# Reshaping a nanobody against an archaeal four-helix bundle

The starting design is a nanobody that lays its third binding loop, CDR3, across the helices of its target, a four-helix bundle protein from Candidatus Lokiarchaeota archaeon. All structures and binding effects here come from computation, not experiment.

Target: MAWGGSLNKNGTKYYRIIRSVEKTIRCLEDLKPIFEEEEQKTLEKTIQIIVDYIDSLTESAARKEDKE

Starting nanobody: QVQLVESGGGSVQAGGSLRLSCAASGSISSFGLVGWFRQAPGKEREGVAALSVKSGTTYYANSVKGRFTVSLDNAKNTVYLQMNSLKPEDTALYYCAAARLSGLDGFDPELYLYWGQGTQVTVSA

Modelled complex:
């Protein structure tokens, strides 16, 4: 499926941020096995906080684009 | 760490059905998006179907709407693509993909950093 409607300038910035964050998360997940179990739990919590926050921002951006 | 393994590909006659499976090594519930892409020889990779893990919202390419169904079985940690009414144009290498983030659009391959090896689907006229 192609993106519905044209990307505005902010949509392009959101894509760059989302892609950069996804790559960072992958790097953090790749590092998990190096740490002890307690540190791995802390790292997963941190990753989940990041995921929840970024997903919240992308939902807000989508709502603004729908109203335009 | 996260590994995706596709299975269920093969050869079928037009009008037939296949079900592709994608087993994940990590918990699928930790992902935001899971999806299926395909690439035919000489063509660009294209999105086929995707599913938002949290909301259950599904997305389909226009060329497959009504024929393909993406679904998730959390208990089996597996994503499925049910393909009905197959056409020769559906012939391609099919990839399972996943992302931690949900994103704005389920079909941009650059949002997906976790990819399987692909399973071949061949549909004869």
């Amino acid at each position: 499926m192609a993106w519905g409607g044209s990307l505005n300038k902010n949509g392009t910035k959101y894509y760059r941020i989302i892609r950069s964050v996804e790559k960072t998360i992958r790097c953090l997940e790749d590092l998990k096995p190096i740490f002890e179990e307690e540190e791995q739990k802390t790292l997963e919590k941190t990753i989940q906080i990041i995921v929840d926050y970024i997903d919240s921002l992308t939902e807000s951006a989508a709502r603004k684009e729908d109203k335009e | 760490q996260v590994q995706l393994v596709e299975s269920g590909g093969g050869s079928v006659q037009a009008g037939g059905s296949l079900r592709l499976s994608c087993a994940a090594s990590g918990s699928i519930s930790s992902f935001g998006l899971v999806g299926w892409f395909r690439q035919a020889p000489g063509k660009e990779r294209e999105g086929v179907a995707a599913l938002s893990v949290k909301s259950g919202t599904t997305y389909y390419a226009n060329s497959v709407k009504g024929r393909f169904t993406v679904s998730l079985d959390n208990a089996k940690n597996t994503v499925y693509l049910q393909m009905n009414s197959l056409k020769p144009e559906d012939t391609a290498l099919y990839y399972c993909a996943a992302a931690r983030l949900s994103g704005l659009d389920g079909f941009d391959p650059e949002l997906y950093l976790y990819w399987g090896q692909g399973t071949q689907v061949t549909v004869s006229a």

Numbering is sequential along each chain rather than by an antibody scheme. The binder's Leu101 nestles among target residues including Ile18, Val21, Val51 and Ile54, while its Arg100 forms salt bridges with target Glu29 and Glu44. Every substitution below is in the binder.

## Lys54→Glu and Tyr59→Thr

Do these two CDR2 positions matter? Predicted affinity hardly moves. Lys54 only grazes target Asp55, Tyr59 rests against target Met1, and neither replacement keeps a steady contact, so both interactions seem dispensable. The starting design stays.

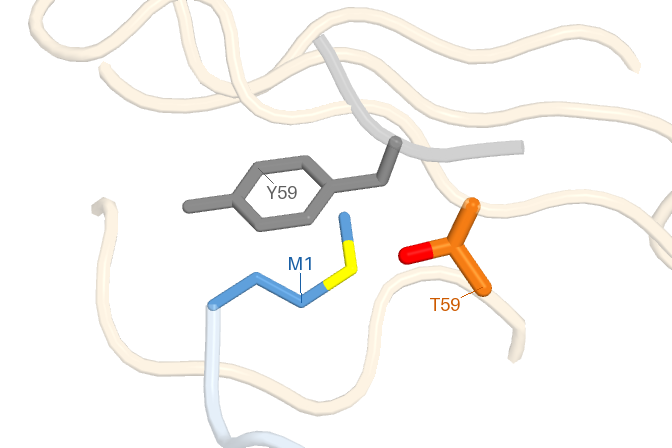
Tyr59→Thr beside target Met1, with the old side chain gray, the new one orange and target residues blue. The close-ups each come from a single predicted structure, whose polar contacts are dashed; some don't hold up in repeat predictions, and the text doesn't count them.

## Ala99→Arg, Arg100→Lys and Glu110→Leu

What does a more positive CDR3 do? The modelled interface improves greatly, making this the best design so far. Arg99 brushes target Ile18 and Glu22, while Lys100 keeps the bridge to target Glu29 but loses Glu44 and Gln48. Leu110 meets target Tyr15, and target Trp3 gains contacts elsewhere on the binder. The added positive charge may suit the acidic surface, but no substitution can be credited alone.

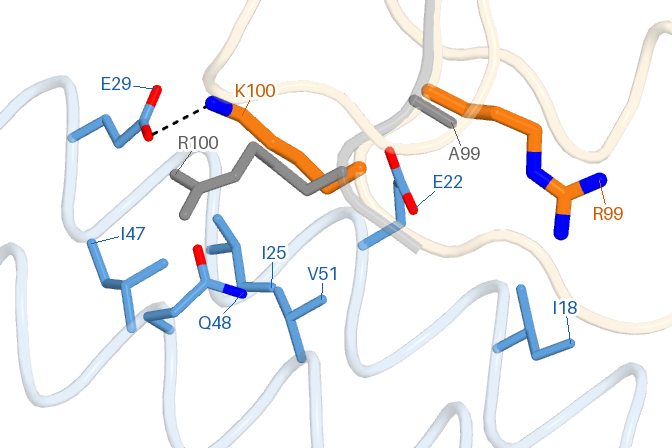
Arg100→Lys and Ala99→Arg with target Ile18, Glu22, Ile25 and Glu29.

## Lys100→His, Gly103→Ser and Leu113→Asn

How does CDR3 fare with these polar side chains? They are predicted to destabilize the complex. Ser103 settles against target Thr58, but His100 loses the Glu29 salt bridge, and Asn113 gives up leucine's packing against target Glu22, Lys23 and Arg26. Those losses probably outweigh the gain.

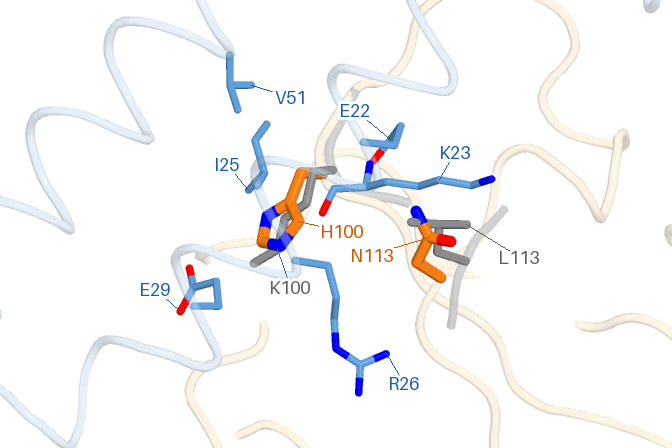
Lys100→His and Leu113→Asn near target Glu22, Lys23, Arg26 and Glu29.

## Asp105→Glu and Leu111→Phe

Is there room in CDR3 for larger versions of similar residues? This mutant is expected to reduce affinity sharply. Glu105 loses aspartate's hydrogen bond to the backbone of target Gly4, while Phe111 touches target Tyr15, Ile18 and Arg19, as leucine does. The contacts do not fully explain so large a drop.

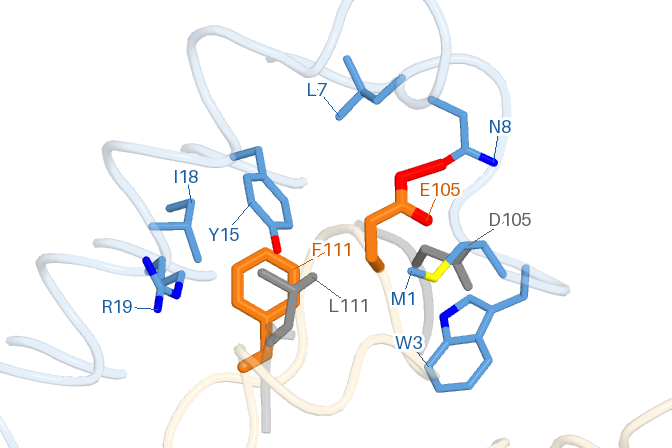
Leu111→Phe and Asp105→Glu with target Trp3, Tyr15, Ile18 and Arg19.

## Tyr59→Lys and Asp105→Tyr

What if CDR2 loses a ring and CDR3 gains one? The modelled interface is about as good as before, and neither substitution is kept. Tyr105 reaches target Tyr14, Tyr15 and Ile18, but Lys59 lets go of target Met1 and binder Leu104 loses contacts. The effects may cancel.

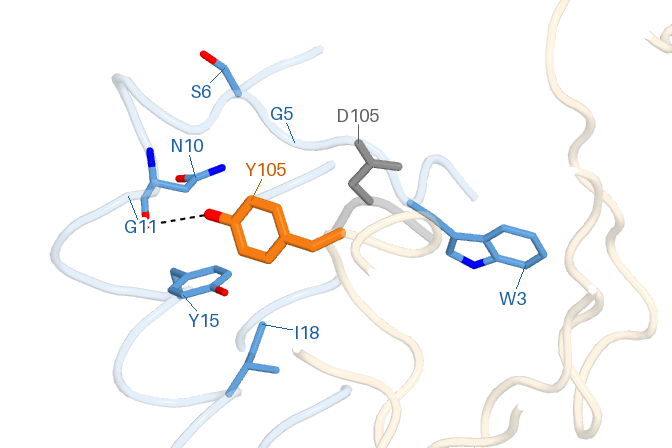
Asp105→Tyr among target Trp3, Gly5, Tyr15 and Ile18.

## Gly103→Asn and Asp105→Tyr

Does the same tyrosine behave differently with a CDR3 partner? This pair is predicted to stabilize the complex, and both substitutions carry forward. Where glycine makes only glancing contact, Asn103 hydrogen-bonds to target Thr58 and the Asp55 backbone. Tyr105 again covers the target's aromatic patch and now bonds to its Gly11 backbone. The previous mutant suggests that Asn103 contributes, though position 59 also differs.

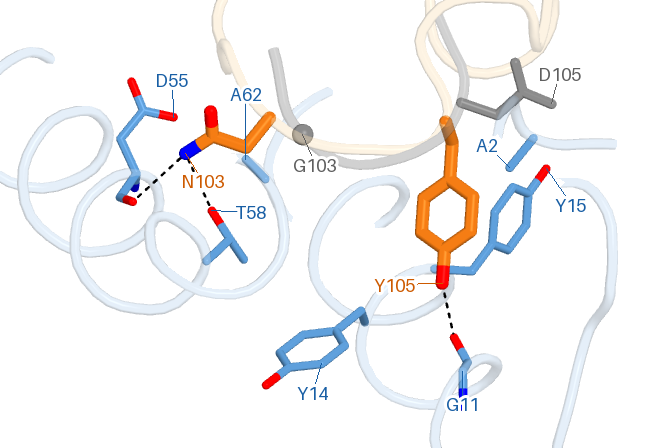
Asp105→Tyr and Gly103→Asn with target Gly11, Tyr14, Tyr15, Asp55 and Thr58.

## Leu101→Asn and Tyr114→Gly

Can CDR3 spare two bulky side chains? The modelled interface deteriorates severely, leaving no reliable binding arrangement. Leu101 occupies the target's hydrophobic patch, and Tyr114 leans on target Arg26 while bonding to Glu29. Burying a polar amide and removing a ring could each be costly.

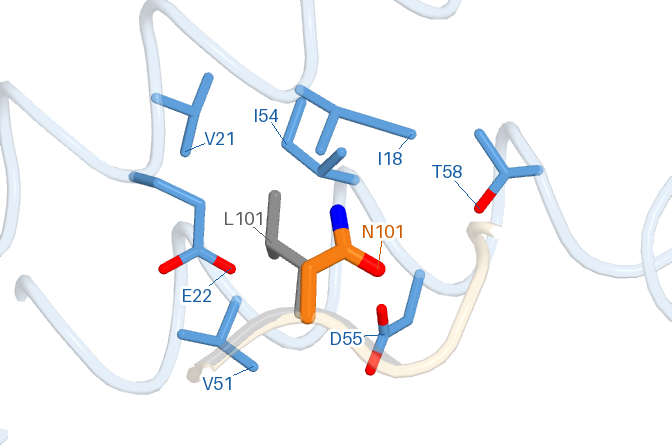
Leu101→Asn, overlaid on the earlier design's pose, among target Ile18, Val21, Val51 and Ile54.

## Tyr105→Asp, Phe107→Leu and Leu113→Ser

What about trimming CDR3 elsewhere? Expected affinity is essentially unchanged, so the best design so far stands. The binder shifts, Asp105 leaves the aromatic patch and Leu107 loses target Trp3. Ser113 still touches target Glu22 and Arg26. The contacts leave it unclear why these losses cost so little.

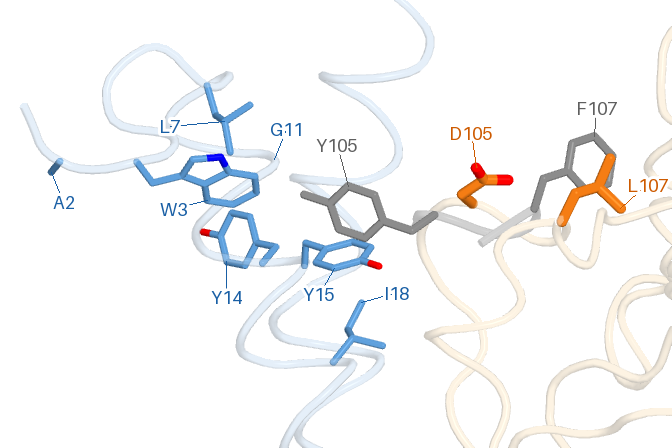
Tyr105→Asp and Phe107→Leu near target Trp3, Tyr14, Tyr15 and Ile18.

## Tyr59→Lys and Ser102→Lys

How does the target receive new lysines in CDR2 and CDR3? They are expected to enhance affinity, and this mutant becomes the best design so far. Lys59 replaces tyrosine's hydrogen bond to target Asp66 with a salt bridge. Lys102 keeps the backbone bond to target Asp55 and adds a bridge to Glu59. Charge pairing is the likely benefit.

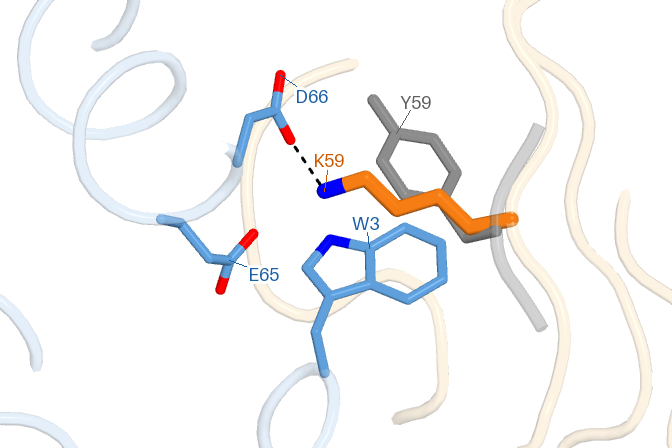
Tyr59→Lys beside target Trp3, Glu65 and Asp66.

## Leu33→Ile and Gly106→Pro

Does reshaping a CDR1 side chain while stiffening CDR3 make a difference? Predicted stability stays about level, and the pair is not adopted. Neither residue at position 33 steadily touches the target, and Pro106 loses only a faint contact with target Trp3. Binder Lys102 also loses its salt bridge, which suggests that bridge is not essential.

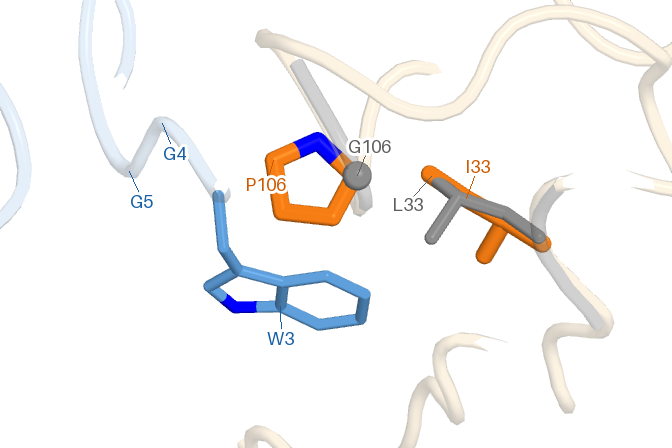
Gly106→Pro and Leu33→Ile with target Trp3, Gly4 and Gly5.

## Asn103→Arg and Phe107→Val

What comes of another positive charge in CDR3, paired with a smaller hydrophobic residue? The mutant is predicted to destabilize the complex markedly. Arg103 loses asparagine's hydrogen bonds to target Thr58 and Glu59, although Val107 still touches target Trp3. Binder Lys59 and Tyr105 lose polar contacts too. Precise fit may matter more than charge here.

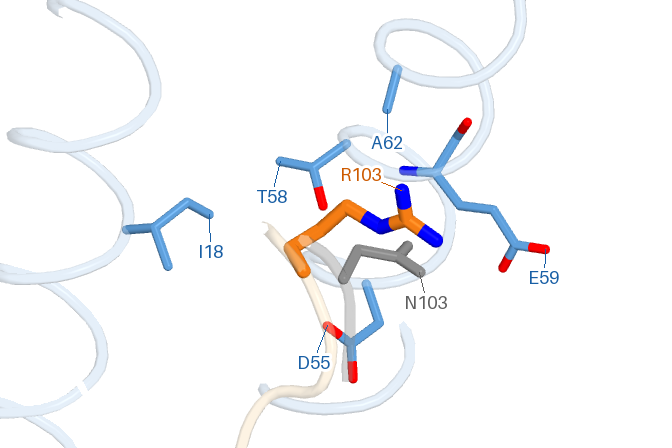
Asn103→Arg against target Asp55, Thr58, Glu59 and Ala62.

## Lys59→Ile, Arg99→Asn and Lys100→Val

Can neutral residues stand in for these CDR2 and CDR3 charges? Predicted affinity falls steeply, and the binder's placement becomes uncertain. In the best design so far, these positions form salt bridges with target Asp66, Glu22 and Glu29, respectively. Removing them together plausibly explains the fall.

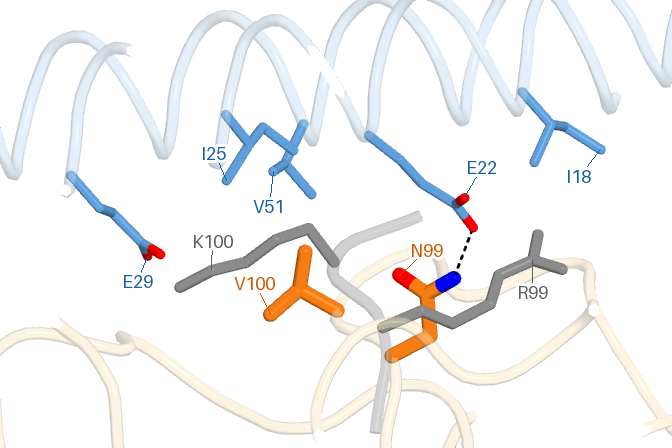
Lys100→Val and Arg99→Asn near target Glu22, Ile25 and Glu29.

## Ser52→Ile and Leu113→Arg

How do an isoleucine in CDR2 and an arginine late in CDR3 sit? The modelled interface deteriorates. Position 52 makes no lasting contact either way. Arg113 gains a bridge to target Asp30, but loses leucine's contacts with Glu22 and Lys23 and sits close to target Arg26, which may repel it. Binder Arg99 also loses its bridge.

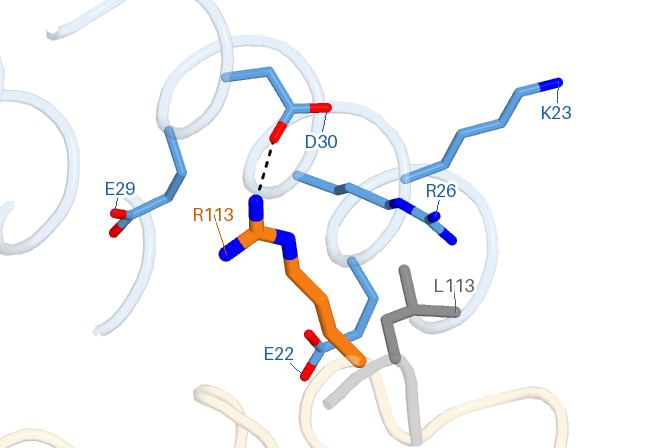
Leu113→Arg with target Glu22, Lys23, Arg26 and Asp30.

## Arg99→Asn, Leu104→Tyr and Tyr114→Pro

What happens when both ends and the middle of CDR3 change? This is expected to reduce affinity drastically, and no dependable pose emerges. Asn99 cannot form the salt bridge to target Glu22, nor Pro114 tyrosine's hydrogen bond to target Glu29. Tyr104 may also crowd leucine's niche beside target Tyr14, Ile18 and Ala62.

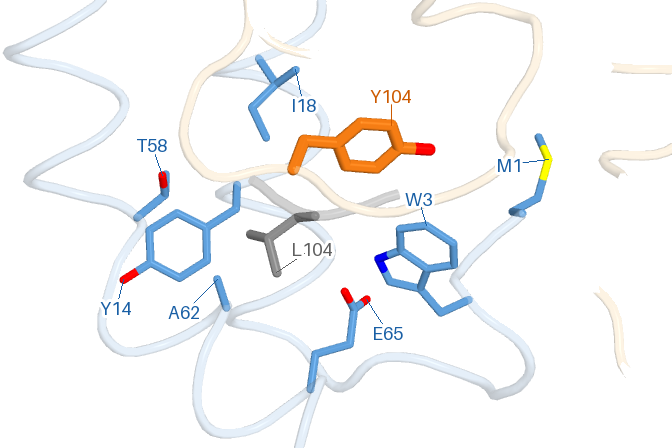
Leu104→Tyr, overlaid on the earlier design's pose, near target Tyr14, Ile18, Ala62 and Glu65.

## Arg99→His, Leu101→Met and Tyr105→Phe

Are chemically milder CDR3 swaps tolerated? Together they are predicted to destabilize the complex badly, and the new contacts cannot be trusted. Mostly neutral histidine is probably a poorer partner for target Glu22, methionine reshapes the hydrophobic anchor, and phenylalanine lacks the hydroxyl that bonds to the target backbone.

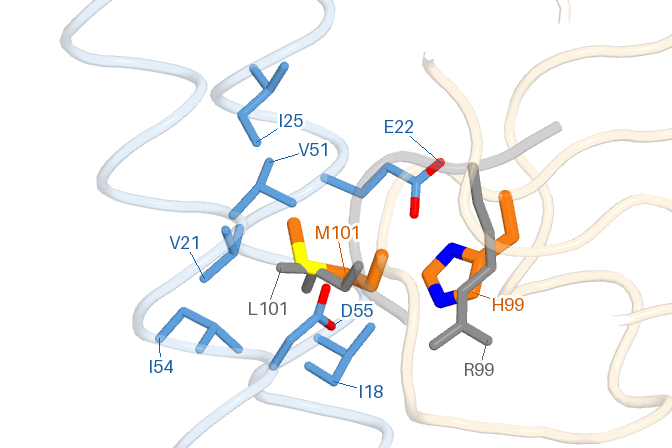
Leu101→Met and Arg99→His among target Ile18, Val21, Glu22, Val51 and Ile54.

## Arg99→Phe and Asn103→His

Can rings take over these polar CDR3 positions? The modelled interface deteriorates greatly, with no convincing placement of the binder. Phe99 offers no charge to target Glu22, and His103 may not reproduce asparagine's bonds to target Asp55, Thr58 and Glu59. Either could be responsible.

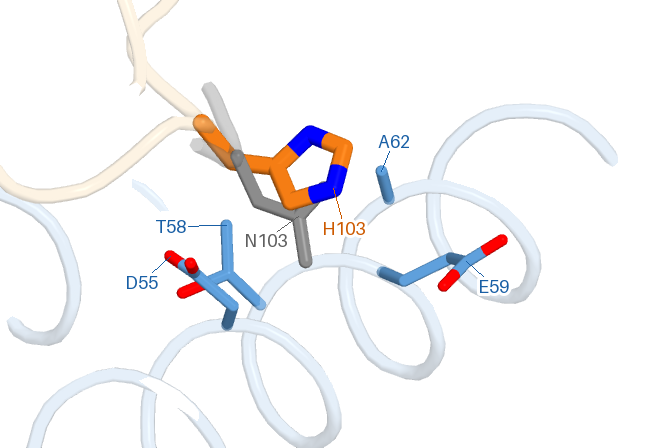
Asn103→His beside target Asp55, Thr58, Glu59 and Ala62.

## The final design and what the target wants

The best design overall is the Tyr59→Lys and Ser102→Lys mutant, which also inherits Ala99→Arg, Arg100→Lys, Glu110→Leu, Gly103→Asn and Asp105→Tyr. Its interface is confidently modelled and predicted to be far better than the starting one.

Final nanobody: QVQLVESGGGSVQAGGSLRLSCAASGSISSFGLVGWFRQAPGKEREGVAALSVKSGTTKYANSVKGRFTVSLDNAKNTVYLQMNSLKPEDTALYYCAARKLKNLYGFDPLLYLYWGQGTQVTVSA

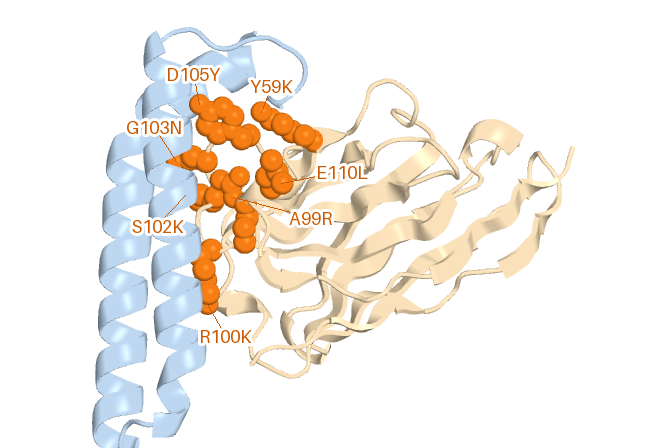
The final complex, with the target pale blue, the binder pale orange and side chains that differ from the start as orange spheres.

The predictions favor a CDR3 with a hydrophobic core: Leu101 against target Ile18, Val21, Val51 and Ile54, supported by binder leucines at 104 and 111. Around it, they favor long, positive side chains at binder positions 59, 99, 100 and 102, facing target Asp66, Glu22, Glu29 and Glu59, respectively. A compact hydrogen-bonding asparagine appears to suit position 103, and tyrosine offers both packing and hydrogen bonds at 105 and 114, though the ring at 105 is not indispensable.

Because substitutions always come in groups here, the warnings are inferences. The predictions argue against removing the charges at 99 and 100, making 101 polar, enlarging Asn103 or the core leucines, and placing a positive charge at 113 beside target Arg26.